# Side-chain changes in a minibinder against corrinoid adenosyltransferase

A phenylalanine on a loop of corrinoid adenosyltransferase, directly after a lysine-bearing helix, marks the site addressed here. The target comes from Bacteria candidate phyla, and the binder is a helical protein of 82 residues. Structures and outcomes are all computed, with no laboratory measurement behind them.

Target sequence: MKTTFYTGVGDKGISNTGKKQFAKDDPIFMLLGSLDECTSWLGLAKVTASGDSKMKRIGNWLLALQEMMFIAQAEVATIAFDYGKYEDKIRKFPFIKENHTHDCEEMIGKIDQELPMLRSFILPGGCELAAQCDIARTIARKAERYAVITTRTVKFSAELLAFLNRLSSALFALGRYANFLKGIAEEHPRY

Starting binder: MTVLESVKELAERVEEDPGMTISDVVEELSEILEKHKNDNEDVKEFLEMLSDVNVDIVSSVMSPQQFIAMIRSYFLNVLDEE

The predicted pose of the binder on its target:
């Protein structure tokens, strides 16, 4: 019986070398591209944070998120290995665990304790760091959508999906915190 | 030299050489693991798994730097080297 990360759909007529083939437009490539784009924006945000001593805590959290992003990317990339032959060995690669989502929740909770309650929609932006966090947030949401689409052909762990869901919330919180530390008032749409 | 030390050295070469491909990394890693396969069952099993890896998928989704970091993380989890 085939296990997690195996599908029967799309494998028919696959090469006799035993390697899986994916169409270039397979959503898994969009997922991985979005994760890479997101973590690259986290890298830029870290550079921005390093230029301001007030942002040291945000910089440390951005690094922690990048470390989790690497684990997520590595977990998805395990599709390059033959699960039918090597499932027990493949599962020894780093995988997202519940504590990664909990760490995101802890970041959010610590920030929420310092910020005023959000009453309405806020416009993205403010300081440069907040704007960069907002860009990364939208890319994290794009990655989550591609992960959901990809579940039609690849089974992802509940832990990975939970992390991708929480990542965008963490980035929203970081953007708000950056503006708070700079004393920049949040802007709301005018009706 | 231990597996972890050899993989660390390969990772450093990959970081310094933008011309290295996933195929190059697989080849060099295989050479490292061949030297150790009779000393450690986890190494032997990984070498077998690596011989079946879909290089085209890896190349499509990871840089060589990310790939070797993924491999290093695997061995940090499974090897008890000092």
């Amino acid at each position: 019986m085939k296990t997690t990360f195996y599908t029967g759909v799309g494998d028919k007529g696959i090469s006799n070398t035993g390697k899986k083939q994916f169409a270039k437009d397979d959503p898994i490539f969009m997922l991985l591209g979005s994760l890479d784009e997101c973590t690259s924006w986290l890298g830029l945000a870290k550079v921005t944070a390093s230029g301001d001593s007030k942002m040291k805590r945000i910089g440390n959290w951005l690094l922690a998120l990048q470390e989790m992003m690497f684990i997520a990317q590595a977990e998805v990339a395990t599709i390059a290995f033959d699960y039918g032959k090597y499932e027990d060995k493949i599962r020894k690669f780093p995988f997202i665990k519940e504590n990664h989502t909990h760490d995101c929740e802890e970041m959010i909770g610590k920030i929420d304790q310092e910020l005023p309650m959000l009453r309405s929609f806020i416009l993205p932006g403010g300081c440069e760091l907040a704007a960069q966090c907002d860009i990364a947030r939208t890319i994290a949401r794009k990655a989550e959508r591609y992960a959901v689409i990809t579940t039609r052909t690849v089974k992802f762990s509940a832990e990975l999906l939970a992390f991708l869901n929480r990542l965008s919330s963490a980035l929203f919180a970081l953007g708000r915190y950056a503006n708070f530390l700079k004393g920049i008032a949040e802007e709301h749409p005018r009706y | 030299m231990t597996v972890l030390e050899s993989v660390k050295e390969l990772a450093e070469r990959v970081e310094e050489d933008p011309g290295m491909t996933i195929s190059d990394v697989v080849e060099e890693l295989s050479e490292i693991l061949e030297k150790h396969k009779n000393d450690n069952e986890d190494v032997k099993e990984f070498l077998e798994m690596l011989s079946d890896v879909n290089v085209d998928i890896v190349s499509s989704v990871m840089s060589p730097q990310q790939f070797i970091a993924m491999i290093r993380s695997y061995f940090l989890n499974v090897l008890d080297e000092e």

That phenylalanine is target F93, which meets binder helices 3 and 5. Binder helix 4 lies against target F22, F29 and L32, and the loop before it crosses target A80. Each round alters the incumbent, the best binder so far.

## Round 1: Q66A/Y74R

According to the prediction, Q66A/Y74R binds far worse than the incumbent. In helix 5, binder Q66 hydrogen-bonds to target D36, and Y74 rests against target K92 and F93. The variant has no reliable pose, so its contacts are unknown. Alanine cannot make that side-chain bond, and arginine may be repelled by the lysine.

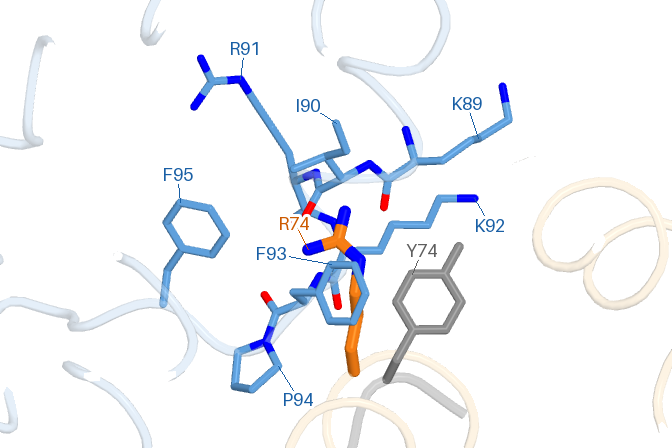
Y74R overlaid on the earlier pose near target K92 and F93, with the old side chain gray, the new one orange and target residues blue. Dashes in these pictures mark polar contacts in a single prediction; the description keeps to bonds found in a majority of the models.

## Round 2: E45D/M49L

The E45D/M49L mutant is expected to bind less avidly than the incumbent. In helix 3, the shorter D45 still touches target K89, but its salt bridge moves from that lysine to K92. Binder L49 keeps methionine's contacts with target F81, Y86, I90 and F93 while losing K89, and binder I71 leaves F93. Reduced reach at either position could explain the decline.

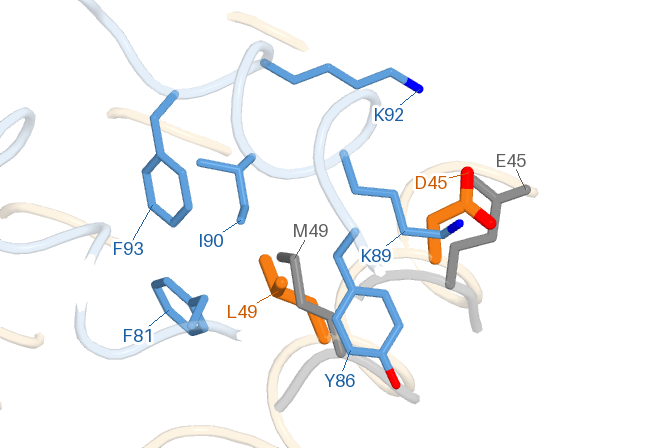
E45D/M49L among target F81, Y86, K89, K92 and F93.

## Round 3: M70F/D80A

M70F/D80A makes for a much poorer predicted binder. Binder M70, in helix 5, fits against target A74, A77, T78 and F93, whereas binder D80 has no consistent partner. No dependable pose emerges. A rigid ring may fit poorly where methionine can bend, though an indirect effect of D80A remains possible.

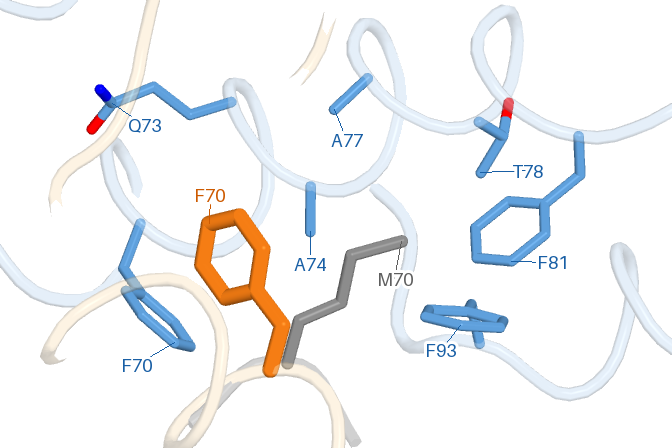
M70F beside target A74, A77, T78 and F93.

## Round 4: V53A/M70F

The modelled affinity of V53A/M70F is lower than the incumbent's. Binder loop residue V53 touches target A80 and F81 and makes a backbone hydrogen bond to K19; alanine retains only F81. Binder F70 keeps target A74 and F93 but loses A77 and T78. The pose shifts, with binder V55 and I57 gaining target F5 and F29, respectively, while M62 and I71 lose contacts. Both pairings of M70F decline, which casts suspicion on the ring without isolating it.

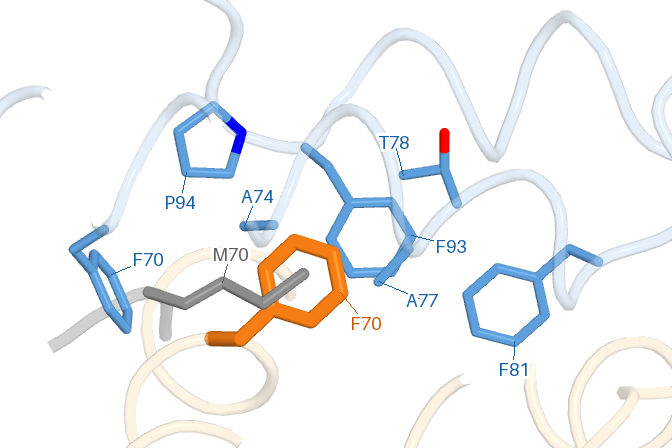
M70F with target A74, A77, T78 and F93.

## Round 5: F46W/V78D

For F46W/V78D, the computed verdict is greatly weakened binding. Binder F46 in helix 3 contacts target F93, and V78 in helix 5 lies along target K92. The variant cannot be placed with confidence. Tryptophan may crowd the target ring, and aspartate, despite its complementary charge, gives up a nonpolar surface suited to the lysine's hydrocarbon stem.

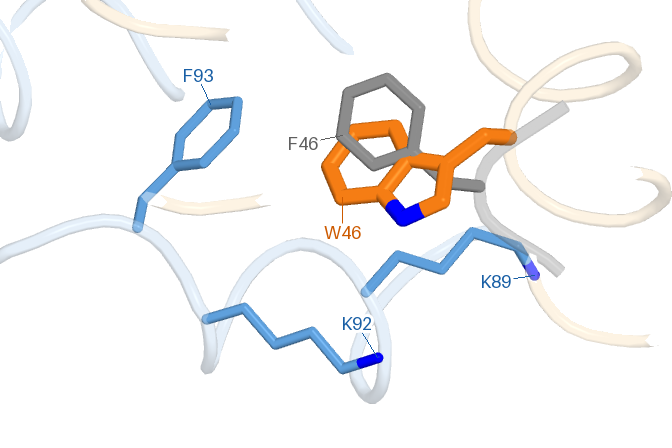
F46W near target K89, K92 and F93.

## Round 6: V53I/F67R

With V53I/F67R, the modelled complex seems far more loosely bound. Binder V53 sits on target A80 and F81, and F67 in helix 5 only grazes F81. No trustworthy pose results. Arginine may bring charge into nonpolar packing that supports the binder's own fold, although the larger isoleucine could also interfere.

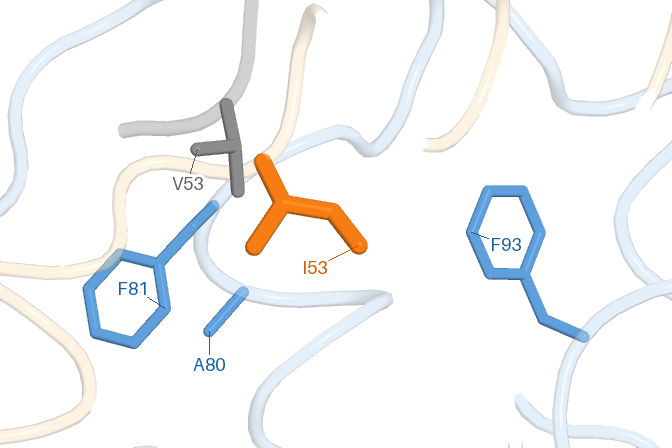
V53I beside target A80, F81 and F93.

## Round 7: F46Y/D52N

The prediction has F46Y/D52N binding far worse than the incumbent. Binder D52, in helix 3, forms a salt bridge with target K85 and both touches and hydrogen-bonds to Y86. Asparagine removes its charge, while tyrosine adds a hydroxyl to the ring facing target F93. Either could be costly, but the pose is too uncertain to distinguish them.

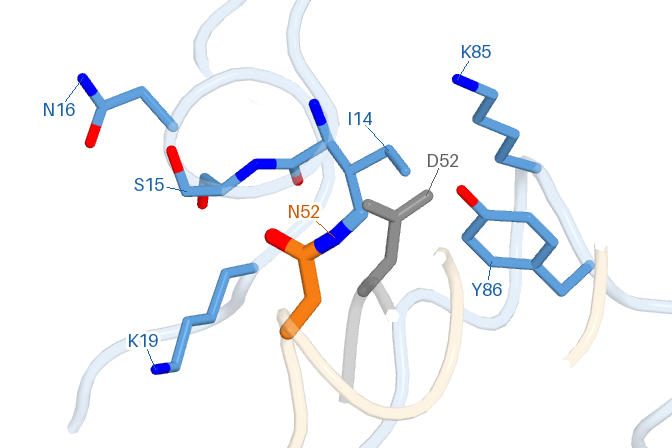
D52N near target K19, K85 and Y86.

## Round 8: V61A/Y74F

The V61A/Y74F mutant is predicted to bind far less avidly. In helix 4, binder V61 contacts target F29 and L32. Alanine keeps L32, trades F29 for A77 and gains a backbone hydrogen bond to target Q73. Binder F74 retains tyrosine's partners, target K92 and F93. Elsewhere, binder I57 gains target F29, but D42 loses its salt bridge to K92 and M49 leaves K89. These contacts do not explain so large a drop.

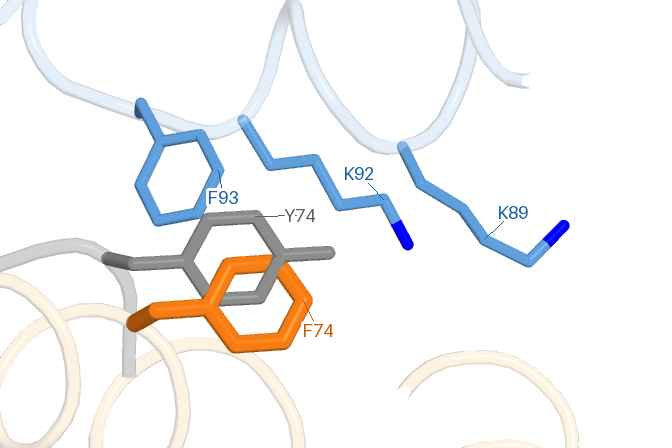
Y74F against target K89, K92 and F93.

## Round 9: V61A/S73I

V61A/S73I makes for a better predicted binder and becomes the incumbent. Binder A61 makes the same contacts as in round 8, I57 again reaches target F29, and the D42 and M49 losses recur. In helix 5, serine at position 73 touches only target P94, whereas isoleucine also covers target F70, plausibly burying more nonpolar surface.

Because the two rounds share V61A, their contrast points to a benefit from S73I, a cost from removing the Y74 hydroxyl, or both. The value of V61A alone is unresolved.

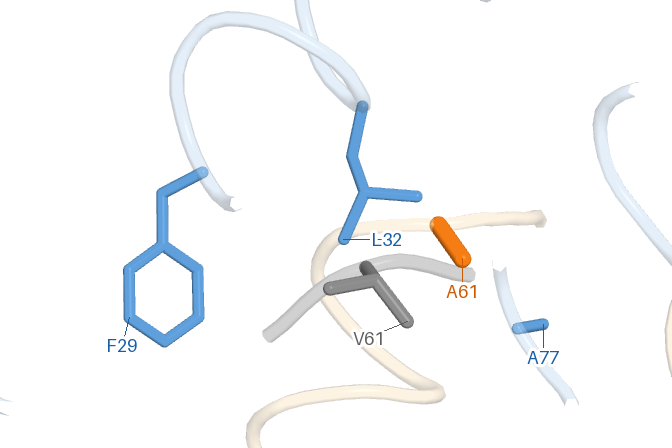
V61A among target F29, L32 and A77.

## Round 10: M62A/Q66L

The computed affinity of M62A/Q66L is about the same as the incumbent's, and the pair is not kept. Binder loop residue M62 now rests on target Q73 and A74, contacts that alanine gives up. Binder L66 keeps glutamine's contact with target F70 and replaces its hydrogen bond to Q73 with packing. Binder A61 also loses its bond to Q73, while I71 regains target F93. New nonpolar contact may offset the losses.

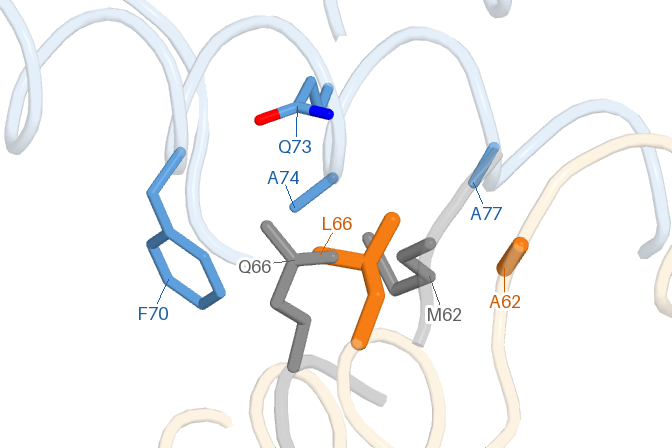
M62A/Q66L facing target F70, Q73, A74 and A77.

## Round 11: M49I/N54W

For M49I/N54W, the model indicates sharply weakened binding. Binder M49 lies among target F81, Y86 and F93. Loop residue N54 hydrogen-bonds to the backbone of target K20 and pairs backbone to backbone with A80. The variant yields no credible pose. Branched isoleucine may fit the aromatic cluster badly, and tryptophan may be too bulky for the close approach to target A80.

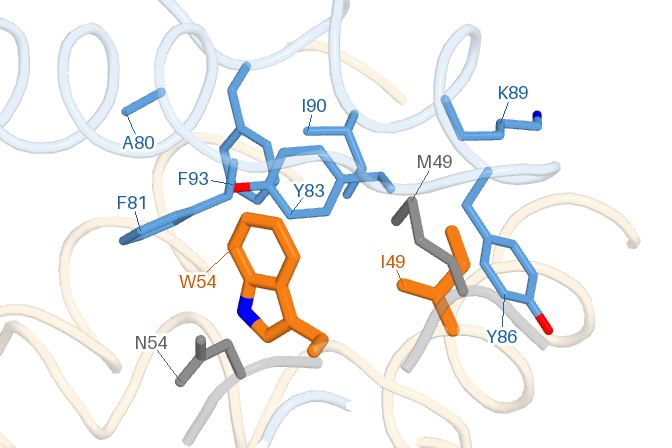
M49I/N54W near target A80, F81, Y86 and F93.

## Round 12: E48S/M49F

With E48S/M49F, the predicted complex seems much more loosely bound. In helix 3, serine loses the marginal contact of binder E48 with target Y86. Binder F49 keeps target F81 and Y86 but exchanges F93 for K89. Farther away, binder V53, I57 and A61 lose target A80, I79 and A77, respectively, suggesting that the ring disturbs how the binder seats.

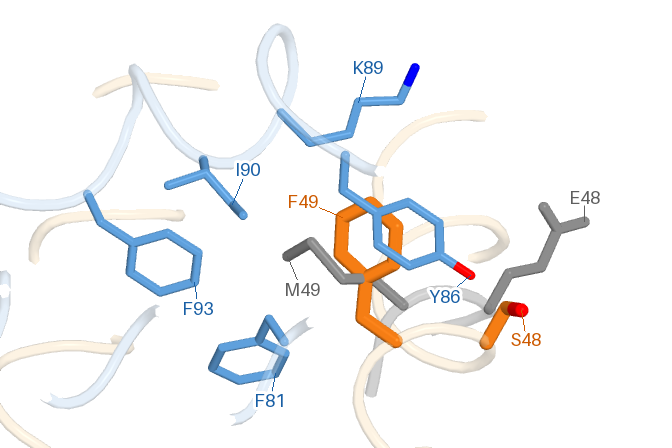
E48S/M49F with target F81, Y86, K89 and F93.

## Round 13: E45S/N54Q

According to the prediction, E45S/N54Q binds worse than the incumbent. Binder S45 still touches target K89 but cannot form glutamate's salt bridge. Binder Q54 preserves the backbone pairing with target A80 and loses the hydrogen bond to K20. Each change removes a polar link, so either may contribute.

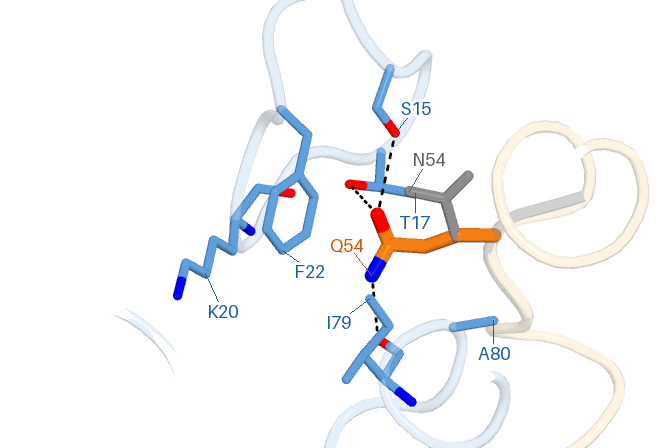
N54Q near target K20, F22, I79 and A80, with the old binder overlaid on the new pose.

## Round 14: S30K/M62L

The S30K/M62L mutant is expected to bind more avidly and becomes the incumbent. Binder position 30, in helix 2, has no lasting target contact as either residue. Binder L62 keeps target Q73 and moves from A74 to A77. Binder I71 gains target F93, while D52 loses its salt bridge to K85 and A69 leaves F70. Leucine may fit this shallow surface better, but an indirect contribution from S30K cannot be excluded.

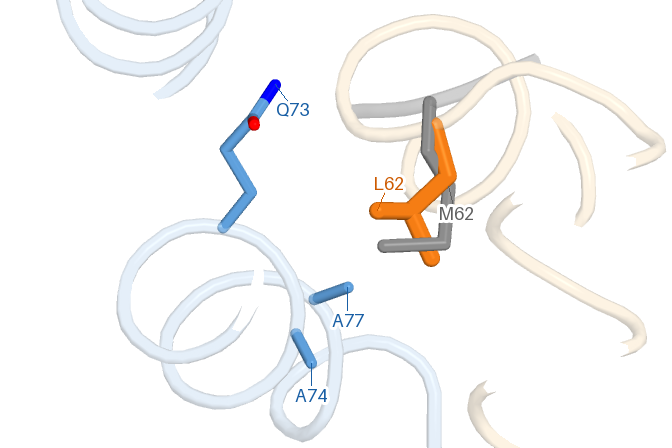
M62L against target Q73, A74 and A77.

## Round 15: E45S/L62I

E45S/L62I makes for a poorer predicted binder. Binder I62 has leucine's partners, target Q73 and A77, while S45 again forfeits the salt bridge to target K89. Binder N77 loses its hydrogen bond to the target K92 backbone, although E48, M49 and D52 regain contacts. The decline shared with round 13 implicates E45S, though it is never tested alone.

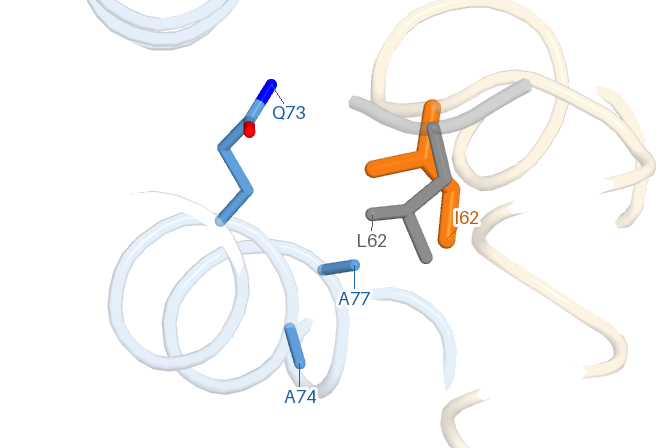
L62I against target Q73, A74 and A77.

## The resulting design

The best design comes from round 14 and carries S30K/V61A/M62L/S73I. It has a confidently modelled interface and is predicted to bind far better than the starting binder.

Final binder: MTVLESVKELAERVEEDPGMTISDVVEELKEILEKHKNDNEDVKEFLEMLSDVNVDIVSSALSPQQFIAMIRIYFLNVLDEE

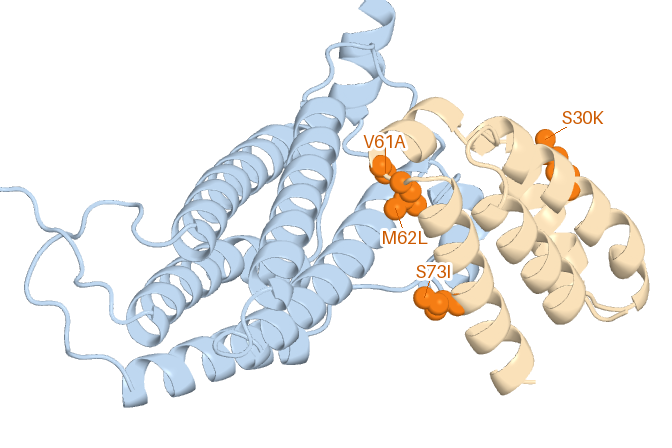
The whole final complex, with the target pale blue, the binder pale orange and side chains that differ from the start as orange spheres.

## What the target wants

The predictions favor a nonpolar core around target F93, built from binder F46, M49, M70, I71 and Y74. Flexible methionine appears best suited to positions 49 and 70. Along the target helices, they favor binder I57 against F22, F29, I79 and A80, a small A61 with L62 near Q73 and A77, and I73 bridging F70 and P94. The loop does best with compact V53 and N54 against target A80, and the rim with a long acidic side chain, E45, reaching target K89.

The designs that fare worse suggest avoiding rings at binder positions 49 and 70, branched residues at 49, and added bulk at 46, 53 or 54. They also argue against replacing Y74, shortening E45, or putting charge at 67 or 78. Since every change is tested in a pair, these single-position preferences remain inferences.